# Fitting a minibinder to ketosteroid isomerase

How does a small protein grip a surface where greasy side chains lie among exposed backbone groups? The first favor burial, while the second need hydrogen-bond partners once water is displaced. This site on bacterial ketosteroid isomerase, built from strands, loops and a helix, presents both.

The target's sequence is MDTKIRLLEALYDRFNARDIDGVLASLTDDVAWANGMEGGHVHGPEAIRAYWTHQWSVIDPRVEPVGFHRRDGETVRVDVRQIVHDLKGTLLADAVVGHVFQFRGGKVARFDIEEA

The starting 93-residue binder is MSEEELEKKAEELFEKFREKFRRFAELAISGKEEEAEEADELAKELSEMDKENERLRKELKKFGNTDFPSFGDIMNALGAIFAGPLEEVLKRQ

A model of the two together, with the target as the first chain:
């Protein structure tokens, strides 16, 4: 199994378990992480921690990778089913998007969201 | 209005919000031009619901009740994780 794919599978498992420290350990110090409707990014693990902590205070997302596609030696696209409930357990959204991870030095340096 | 009545209104509004947001997200993901007008109308409805939810949350806070989340916060969080499809719909015109 590709080392990058194995890292990403673990990253999704840790995100679903709310193991923030476990996910951040796989990211570079200067990581750029997609954060929103205006195509913006948050930068660095501390900003990502704040972003996810706020996100989990209002919604309960679960991410299920359903396909992995290598684009080049440093880039992997993942088809991801994102299943989101409110904090009382009622479904808000269930859809597939593309997650694009760019690696540097065996860690994730950039994350982007694309159409399914 | 009593706290109980406010809670019921807030829950009913959230039920409508969830259904309208699901439809909006579905349209954003499909990206069909013939559905762009429906997506625009849903975006306006969701914005109006956010304003009403904030009014209800403010009233409930007077009773010390903070159990109901901001729709704006929810929409921003969902927009952030579905950004490509949602951003495309909002920019189309």
């Amino acid at each position: 199994m590709d080392t990058k794919i194995r890292l990403l599978e673990a990253l999704y498992d840790r995100f679903n378990a709310r193991d923030i420290d476990g996910v951040l350990a796989s990211l570079t110090d200067d990581v750029a992480w997609a954060n929103g409707m205006e195509g913006g990014h948050v930068h660095g693990p501390e900003a990502i921690r704040a972003y996810w902590t706020h996100q989990w205070s209002v919604i309960d997302p679960r991410v299920e990778p359903v396909g992995f596609h290598r684009r080049d030696g440093e880039t992997v696209r993942v088809d991801v089913r994102q299943i989101v409930h409110d904090l009382k357990g009622t479904l808000l959204a269930d859809a597939v998007v593309g997650h694009v991870f760019q690696f540097r030095g065996g860690k994730v340096a950039r994350f982007d969201i694309e159409e399914a | 209005m009593s706290e109980e009545e406010l809670e019921k209104k807030a829950e009913e509004l959230f039920e409508k919000f969830r259904e309208k947001f699901r439809r909006f997200a579905e349209l954003a993901i499909s990206g069909k031009e013939e559905e762009a007008e429906e997506a625009d109308e849903l975006a306006k409805e969701l914005s109006e619901m956010d304003k009403e939810n904030e009014r209800l949350r403010k009233e409930l806070k007077k009773f010390g009740n903070t159990d109901f989340p901001s729709f704006g916060d929810i929409m921003n969080a969902l927009g952030a994780i579905f950004a490509g499809p949602l951003e495309e719909v909002l920019k189309r015109q």

Each trial makes one or more mutations in the template, the best binder so far. All structures and outcomes come from computer prediction, and none is confirmed by experiment.

## Tyrosine in place of Phe82

Phe82, in the binder's third helix, rests on the target's strand residues Gln82, Val84, Ala93, Ala95 and Val97. Does tyrosine hurt or help?

It helps predicted binding and enters the template. Tyrosine keeps those contacts and hydrogen-bonds to the backbone of the target's Gln82. Its hydroxyl probably satisfies a polar group beside the greasy patch.

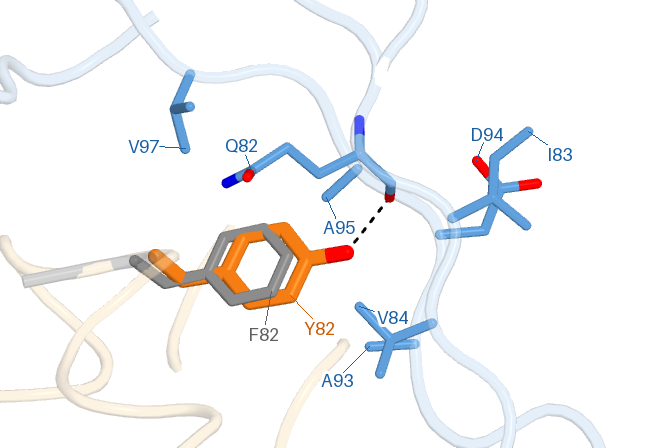
Tyrosine in place of Phe82 near the target's Gln82, Val84 and Val97, with the old side chain gray, the new orange and target residues blue. These views use one predicted model apiece and draw its polar contacts as dashes; the text follows the consensus of the predictions, so the two can differ.

## Leucine in place of Ile81

The neighboring Ile81 hydrogen-bonds through its backbone to the target's Gln82. Would leucine give a better binder?

No, the prediction is equivalent, so isoleucine stays. Leucine keeps the bond and reaches the target's Gln55 and Pro61, while the binder's Ala80 loses its backbone bond to the target's Gly36. Gain and loss may cancel.

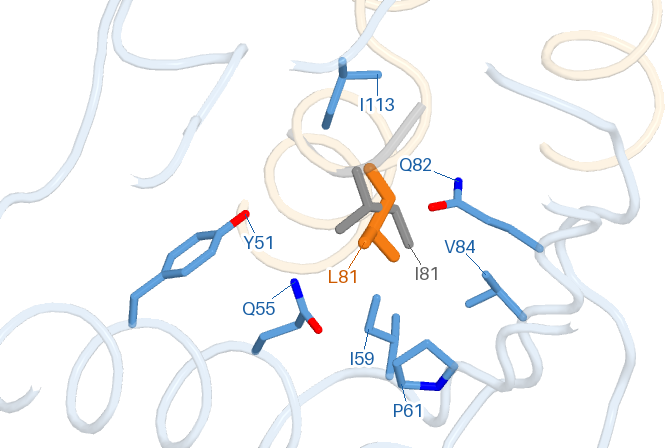
Leucine in place of Ile81 near the target's Gln55, Pro61 and Gln82.

## Asparagine in place of Gly79, proline in place of Tyr82

Gly79, also in the third helix, grazes the target's Gly36 and Met37, while Tyr82 covers the strand patch. Do these mutations leave binding intact?

No, predicted binding is severely impaired, and the binder cannot be placed reliably. Proline removes the ring and may distort the helix, though asparagine could share the blame.

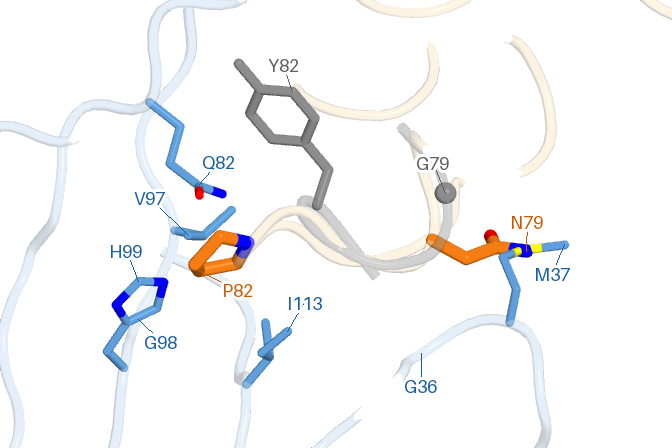
Asparagine 79 and proline 82 laid onto the earlier pose, near the target's Gly36, Met37 and Gln82.

## Leucine in place of Ala25

Ala25, in the first helix, only brushes the target's Leu92 and Ala93. Does leucine hurt or help?

Neither, by prediction, and alanine remains. Leucine meets the target's Ala93, but the binder's Phe14 and Arg18 lose contact with the target's Asp86, possibly offsetting the gain.

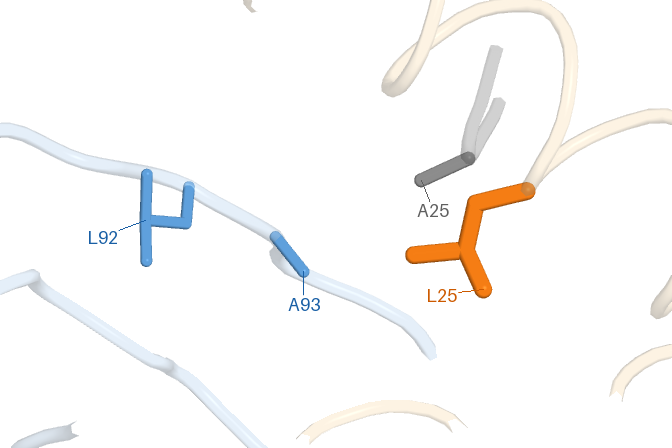
Leucine in place of Ala25 beside the target's Leu92 and Ala93.

## Tryptophan in place of Arg22, phenylalanine in place of Ile74, leucine in place of Gly79

From the first helix, Arg22 hydrogen-bonds to the backbone of the target's Leu91. From the third, Ile74 touches the target's Ile59, and Gly79 skims its Gly36 and Met37. Would these bulkier residues make a better binder?

No, a far worse one is predicted, with no dependable arrangement of the two proteins. Crowding is plausible, but no single mutation can be blamed.

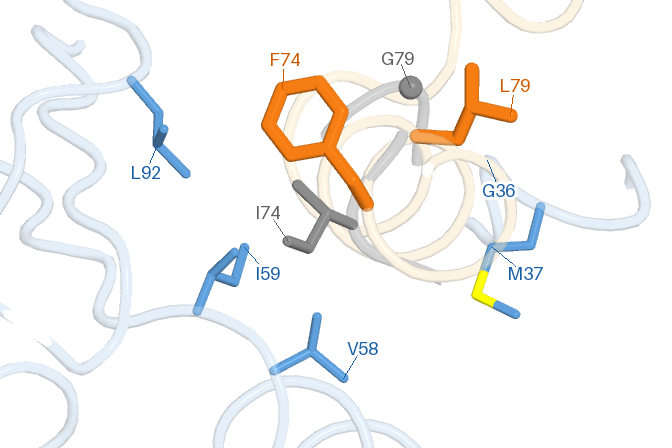
Phenylalanine 74 and leucine 79 with the target's Gly36, Met37 and Ile59.

## Asparagine in place of Tyr82

The binder's Tyr82 both covers the strands and bonds to the target's backbone. Does asparagine leave binding intact?

No, modelled binding falls sharply. Asparagine hydrogen-bonds to the target's Gln82 but gives up the hydrophobic contacts. A polar group apparently cannot substitute for the ring.

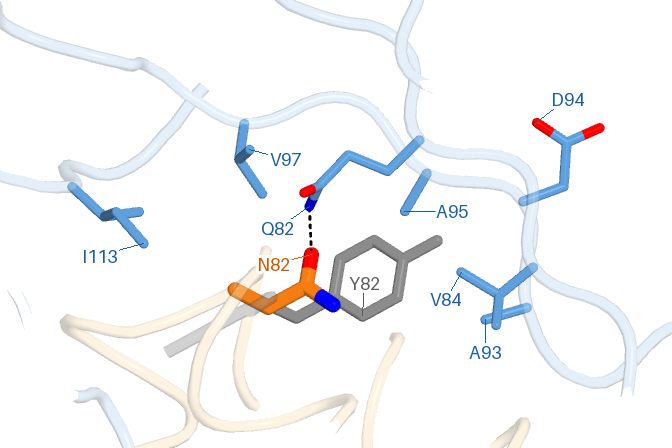
Asparagine in place of Tyr82 near the target's Gln82, Val84 and Val97.

## Leucine in place of Asp73

Asp73, in the third helix, lies against the target's Val58. Does a greasy leucine hurt or help?

It hurts predicted binding badly, leaving the binder's position uncertain. The contact with valine does not explain this; perhaps aspartate supports the binder's own structure or favors this orientation.

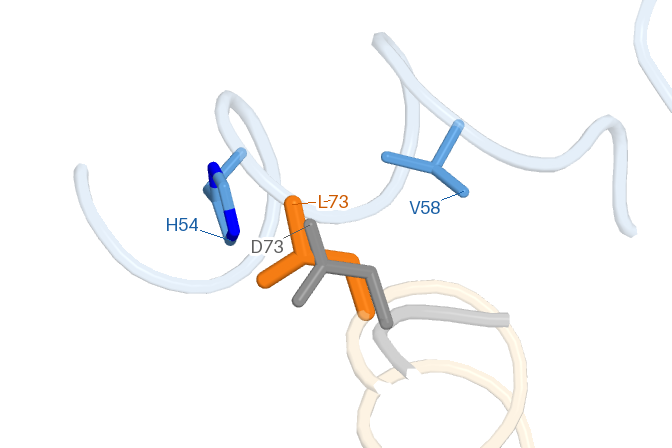
Leucine in place of Asp73 near the target's His54 and Val58.

## Lysine in place of Glu26

Glu26, in the first helix, has no lasting contact with the target. Would reversing its charge give a better binder?

Yes, a better one is predicted, and lysine joins the template. It makes no lasting contact either, but the binder's Phe21 and Arg22 gain contacts around the target's Leu92, while the binder's Leu78 and Ala80 lose some. The effect seems indirect, perhaps electrostatic.

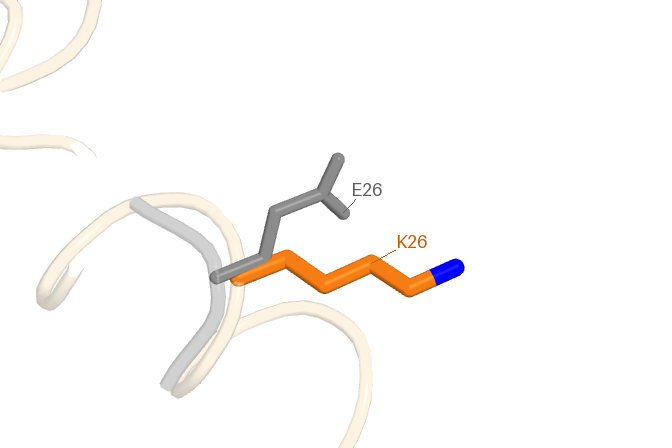
Lysine in place of Glu26, with no target residue close enough to draw.

## Alanine in place of Arg18, glutamine in place of Pro69, isoleucine in place of Gly84

Arg18, in the first helix, forms a salt bridge with the target's Asp86 and touches its Thr90 and Leu92. In the binder's loops, Pro69 has no regular partner and Gly84 grazes the target's Glu115. Do these mutations leave binding intact?

Yes, they improve predicted binding, and all are kept. Gln69 hydrogen-bonds to the backbone of the target's Val58, while Ala18 and Ile84 touch the target only lightly. The new bond may contribute, though credit cannot be divided. The salt bridge appears dispensable.

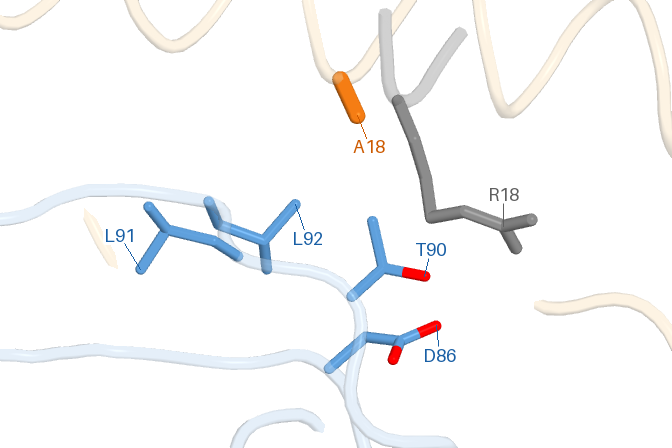
Alanine in place of Arg18 near the target's Asp86, Thr90 and Leu92.

## Proline in place of Ile81

Ile81 still offers its backbone to the target's Gln82. Does proline hurt or help?

It hurts greatly in the prediction. That bond survives, but the one between the binder's Ala80 and the target's Gly36 disappears. Leucine lost it too without harm, so the likelier cause is proline's rigid ring and missing amide hydrogen disturbing the helix.

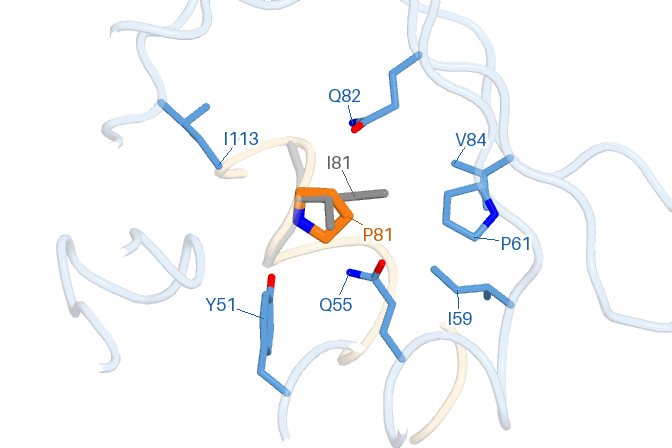
Proline in place of Ile81 near the target's Tyr51, Gln55 and Gln82.

## Isoleucine in place of Arg22, alanine in place of Ile84

Arg22 lies along the target's Leu91 and Leu92, bonding to the former's backbone, while the binder's Ile84 brushes the target's Met37. Would this pair give a better binder?

No, a worse one is expected. Ile22 keeps the leucine contacts but cannot make the hydrogen bond, and Ala84 loses touch with the target. Either loss could matter.

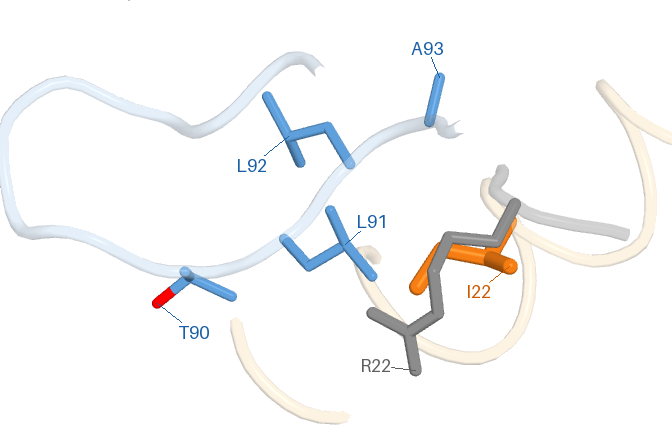
Isoleucine in place of Arg22 beside the target's Leu91 and Leu92.

## Tyrosine in place of Ile74, histidine in place of Ala80, isoleucine in place of Tyr82

Along the third helix, Ile74 touches the target's Val58, Ala80 bonds to its Gly36 beside Met37 and Tyr51, and Tyr82 covers its strands. Does binding survive these mutations?

No, predicted binding drops steeply, and no convincing complex emerges. Losing the ring at 82 is a likely contributor, though added bulk at 74 or 80 may also interfere.

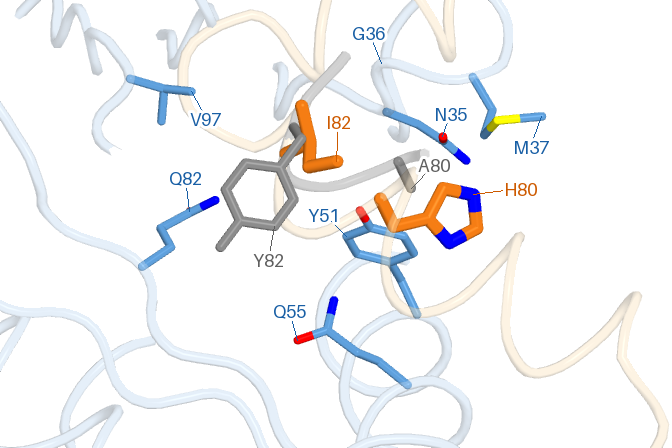
Histidine 80 and isoleucine 82 laid onto the earlier pose, near the target's Gly36, Tyr51 and Gln82.

## Leucine in place of Ile29, valine in place of Leu78

Ile29, in the first helix, skims the target's Ala95 and Val96. Leu78, in the third, meets its Ile59, Val84 and Leu92. Do these mutations hurt or help?

They help predicted binding, and both enter the template. Leu29 stays marginal, while Val78 keeps the target's Ile59 and Leu92. The binder's Ala77 gains a backbone hydrogen bond to the target's Gln55, and Tyr82 bonds to the backbone of the target's Ala95. Smaller valine may let the helix settle closer, though neither mutation is tested alone.

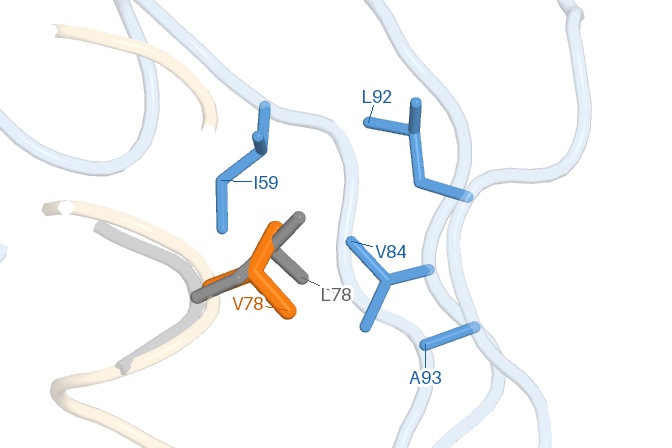
Valine in place of Leu78 near the target's Ile59, Val84 and Leu92.

## Methionine in place of Gln69, valine in place of Ile74, arginine in place of Tyr82

Gln69 bonds to the backbone of the target's Val58, Ile74 now touches its Leu92, and Tyr82 spans its strands. Would these replacements make a better binder?

No, the modelled binder is much worse. Val74 keeps its contact, but Met69 merely leans on the target's Val58, and Arg82 retains only the target's Ala93. The lost ring and hydrogen bonds probably account for much of the decline.

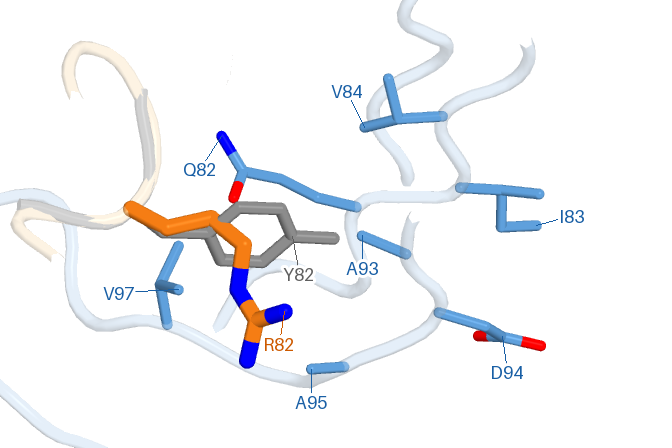
Arginine in place of Tyr82 near the target's Gln82, Ala93 and Ala95.

## Valine in place of Ala25

Ala25 now makes no consistent contact with the target. Does valine leave binding intact?

Yes, predicted binding is essentially untouched, and alanine stays. Valine just grazes the target's Ala93, while a few third-helix contacts slip. As with leucine, extra bulk seems to buy little at this edge.

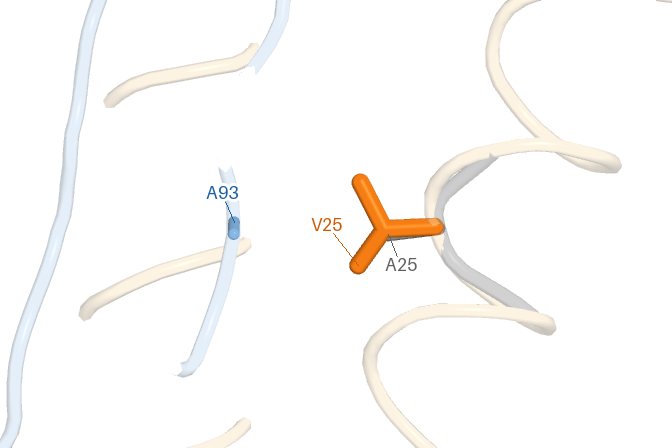
Valine in place of Ala25 beside the target's Ala93.

## Phenylalanine in place of Ala80, glutamine in place of Ile81, leucine in place of Ala83

The binder's Ala80 and Ile81 make backbone bonds to the target's Gly36 and Gln82. Ala80 also touches the target's Tyr51, and Ala83, in the following loop, its Ile113. Do these mutations hurt or help?

They hurt predicted binding heavily. Yet contacts grow: Phe80 reaches the target's Asn35 and Met37, Gln81 bonds to its Gln55, and Leu83 adds its Gly36. Tyr82 loses its bond to the target's Ala95, which hints at a strained fit but does not fully explain the drop.

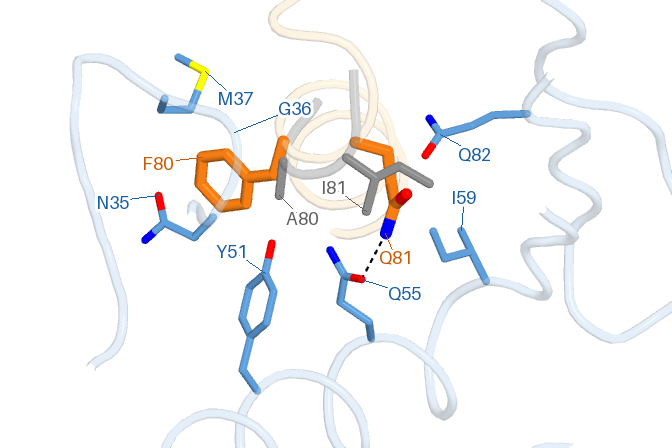
Phenylalanine 80 and glutamine 81 near the target's Gly36, Met37 and Gln55.

## Lysine in place of Glu87

Glu87, in the fourth helix, has no stable partner on the target in this template. Would lysine give a better binder?

No, an equivalent one is predicted, so glutamate stays. Lysine approaches the target's Glu38, but probably too loosely for their opposite charges to matter.

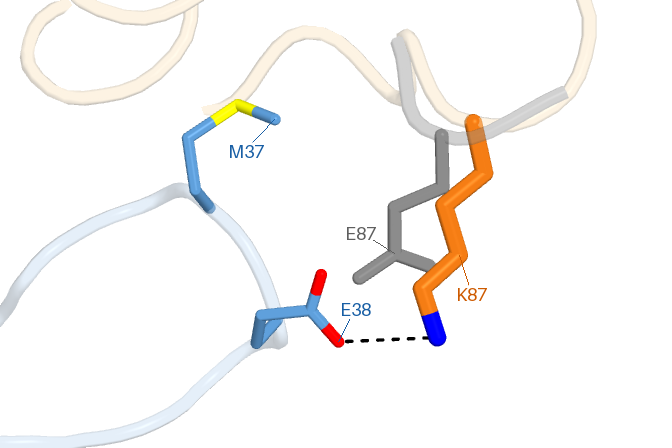
Lysine in place of Glu87 near the target's Met37 and Glu38.

## What the target wants

The best design carries Ala18, Lys26, Leu29, Gln69, Val78, Tyr82 and Ile84. It has a confidently modelled interface and is predicted to bind far better than the start.

Its sequence is MSEEELEKKAEELFEKFAEKFRRFAKLALSGKEEEAEEADELAKELSEMDKENERLRKELKKFGNTDFQSFGDIMNAVGAIYAIPLEEVLKRQ

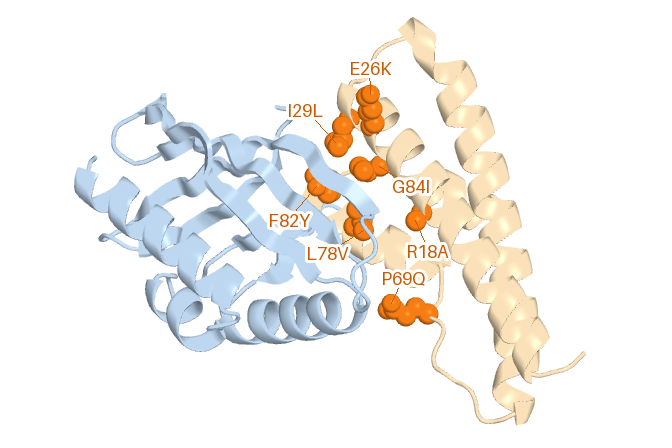
The final complex, with the target pale blue, the binder pale orange and side chains that differ from the start as orange spheres.

Above all, the predictions favor tyrosine at binder position 82, with its ring over the target's Val84, Ala93, Ala95 and Val97 and its hydroxyl bonding to the target's backbone. Nearby, they favor modest aliphatic residues at binder positions 74 and 78, against the target's Ile59 and Leu92, and isoleucine or leucine at 81. The favored design keeps alanines at 77, 80 and 83, with the backbone of the first two bonding to the target's Gln55 and Gly36.

At the edges, the predictions favor the binder's Arg22 and Gln69, which reach the backbone of the target's Leu91 and Val58, along with Asp73 and Lys26, whose roles are less clear. They disfavor losing the ring at 82, proline at 81, leucine at 73, and combinations that add bulk around 79 and 80.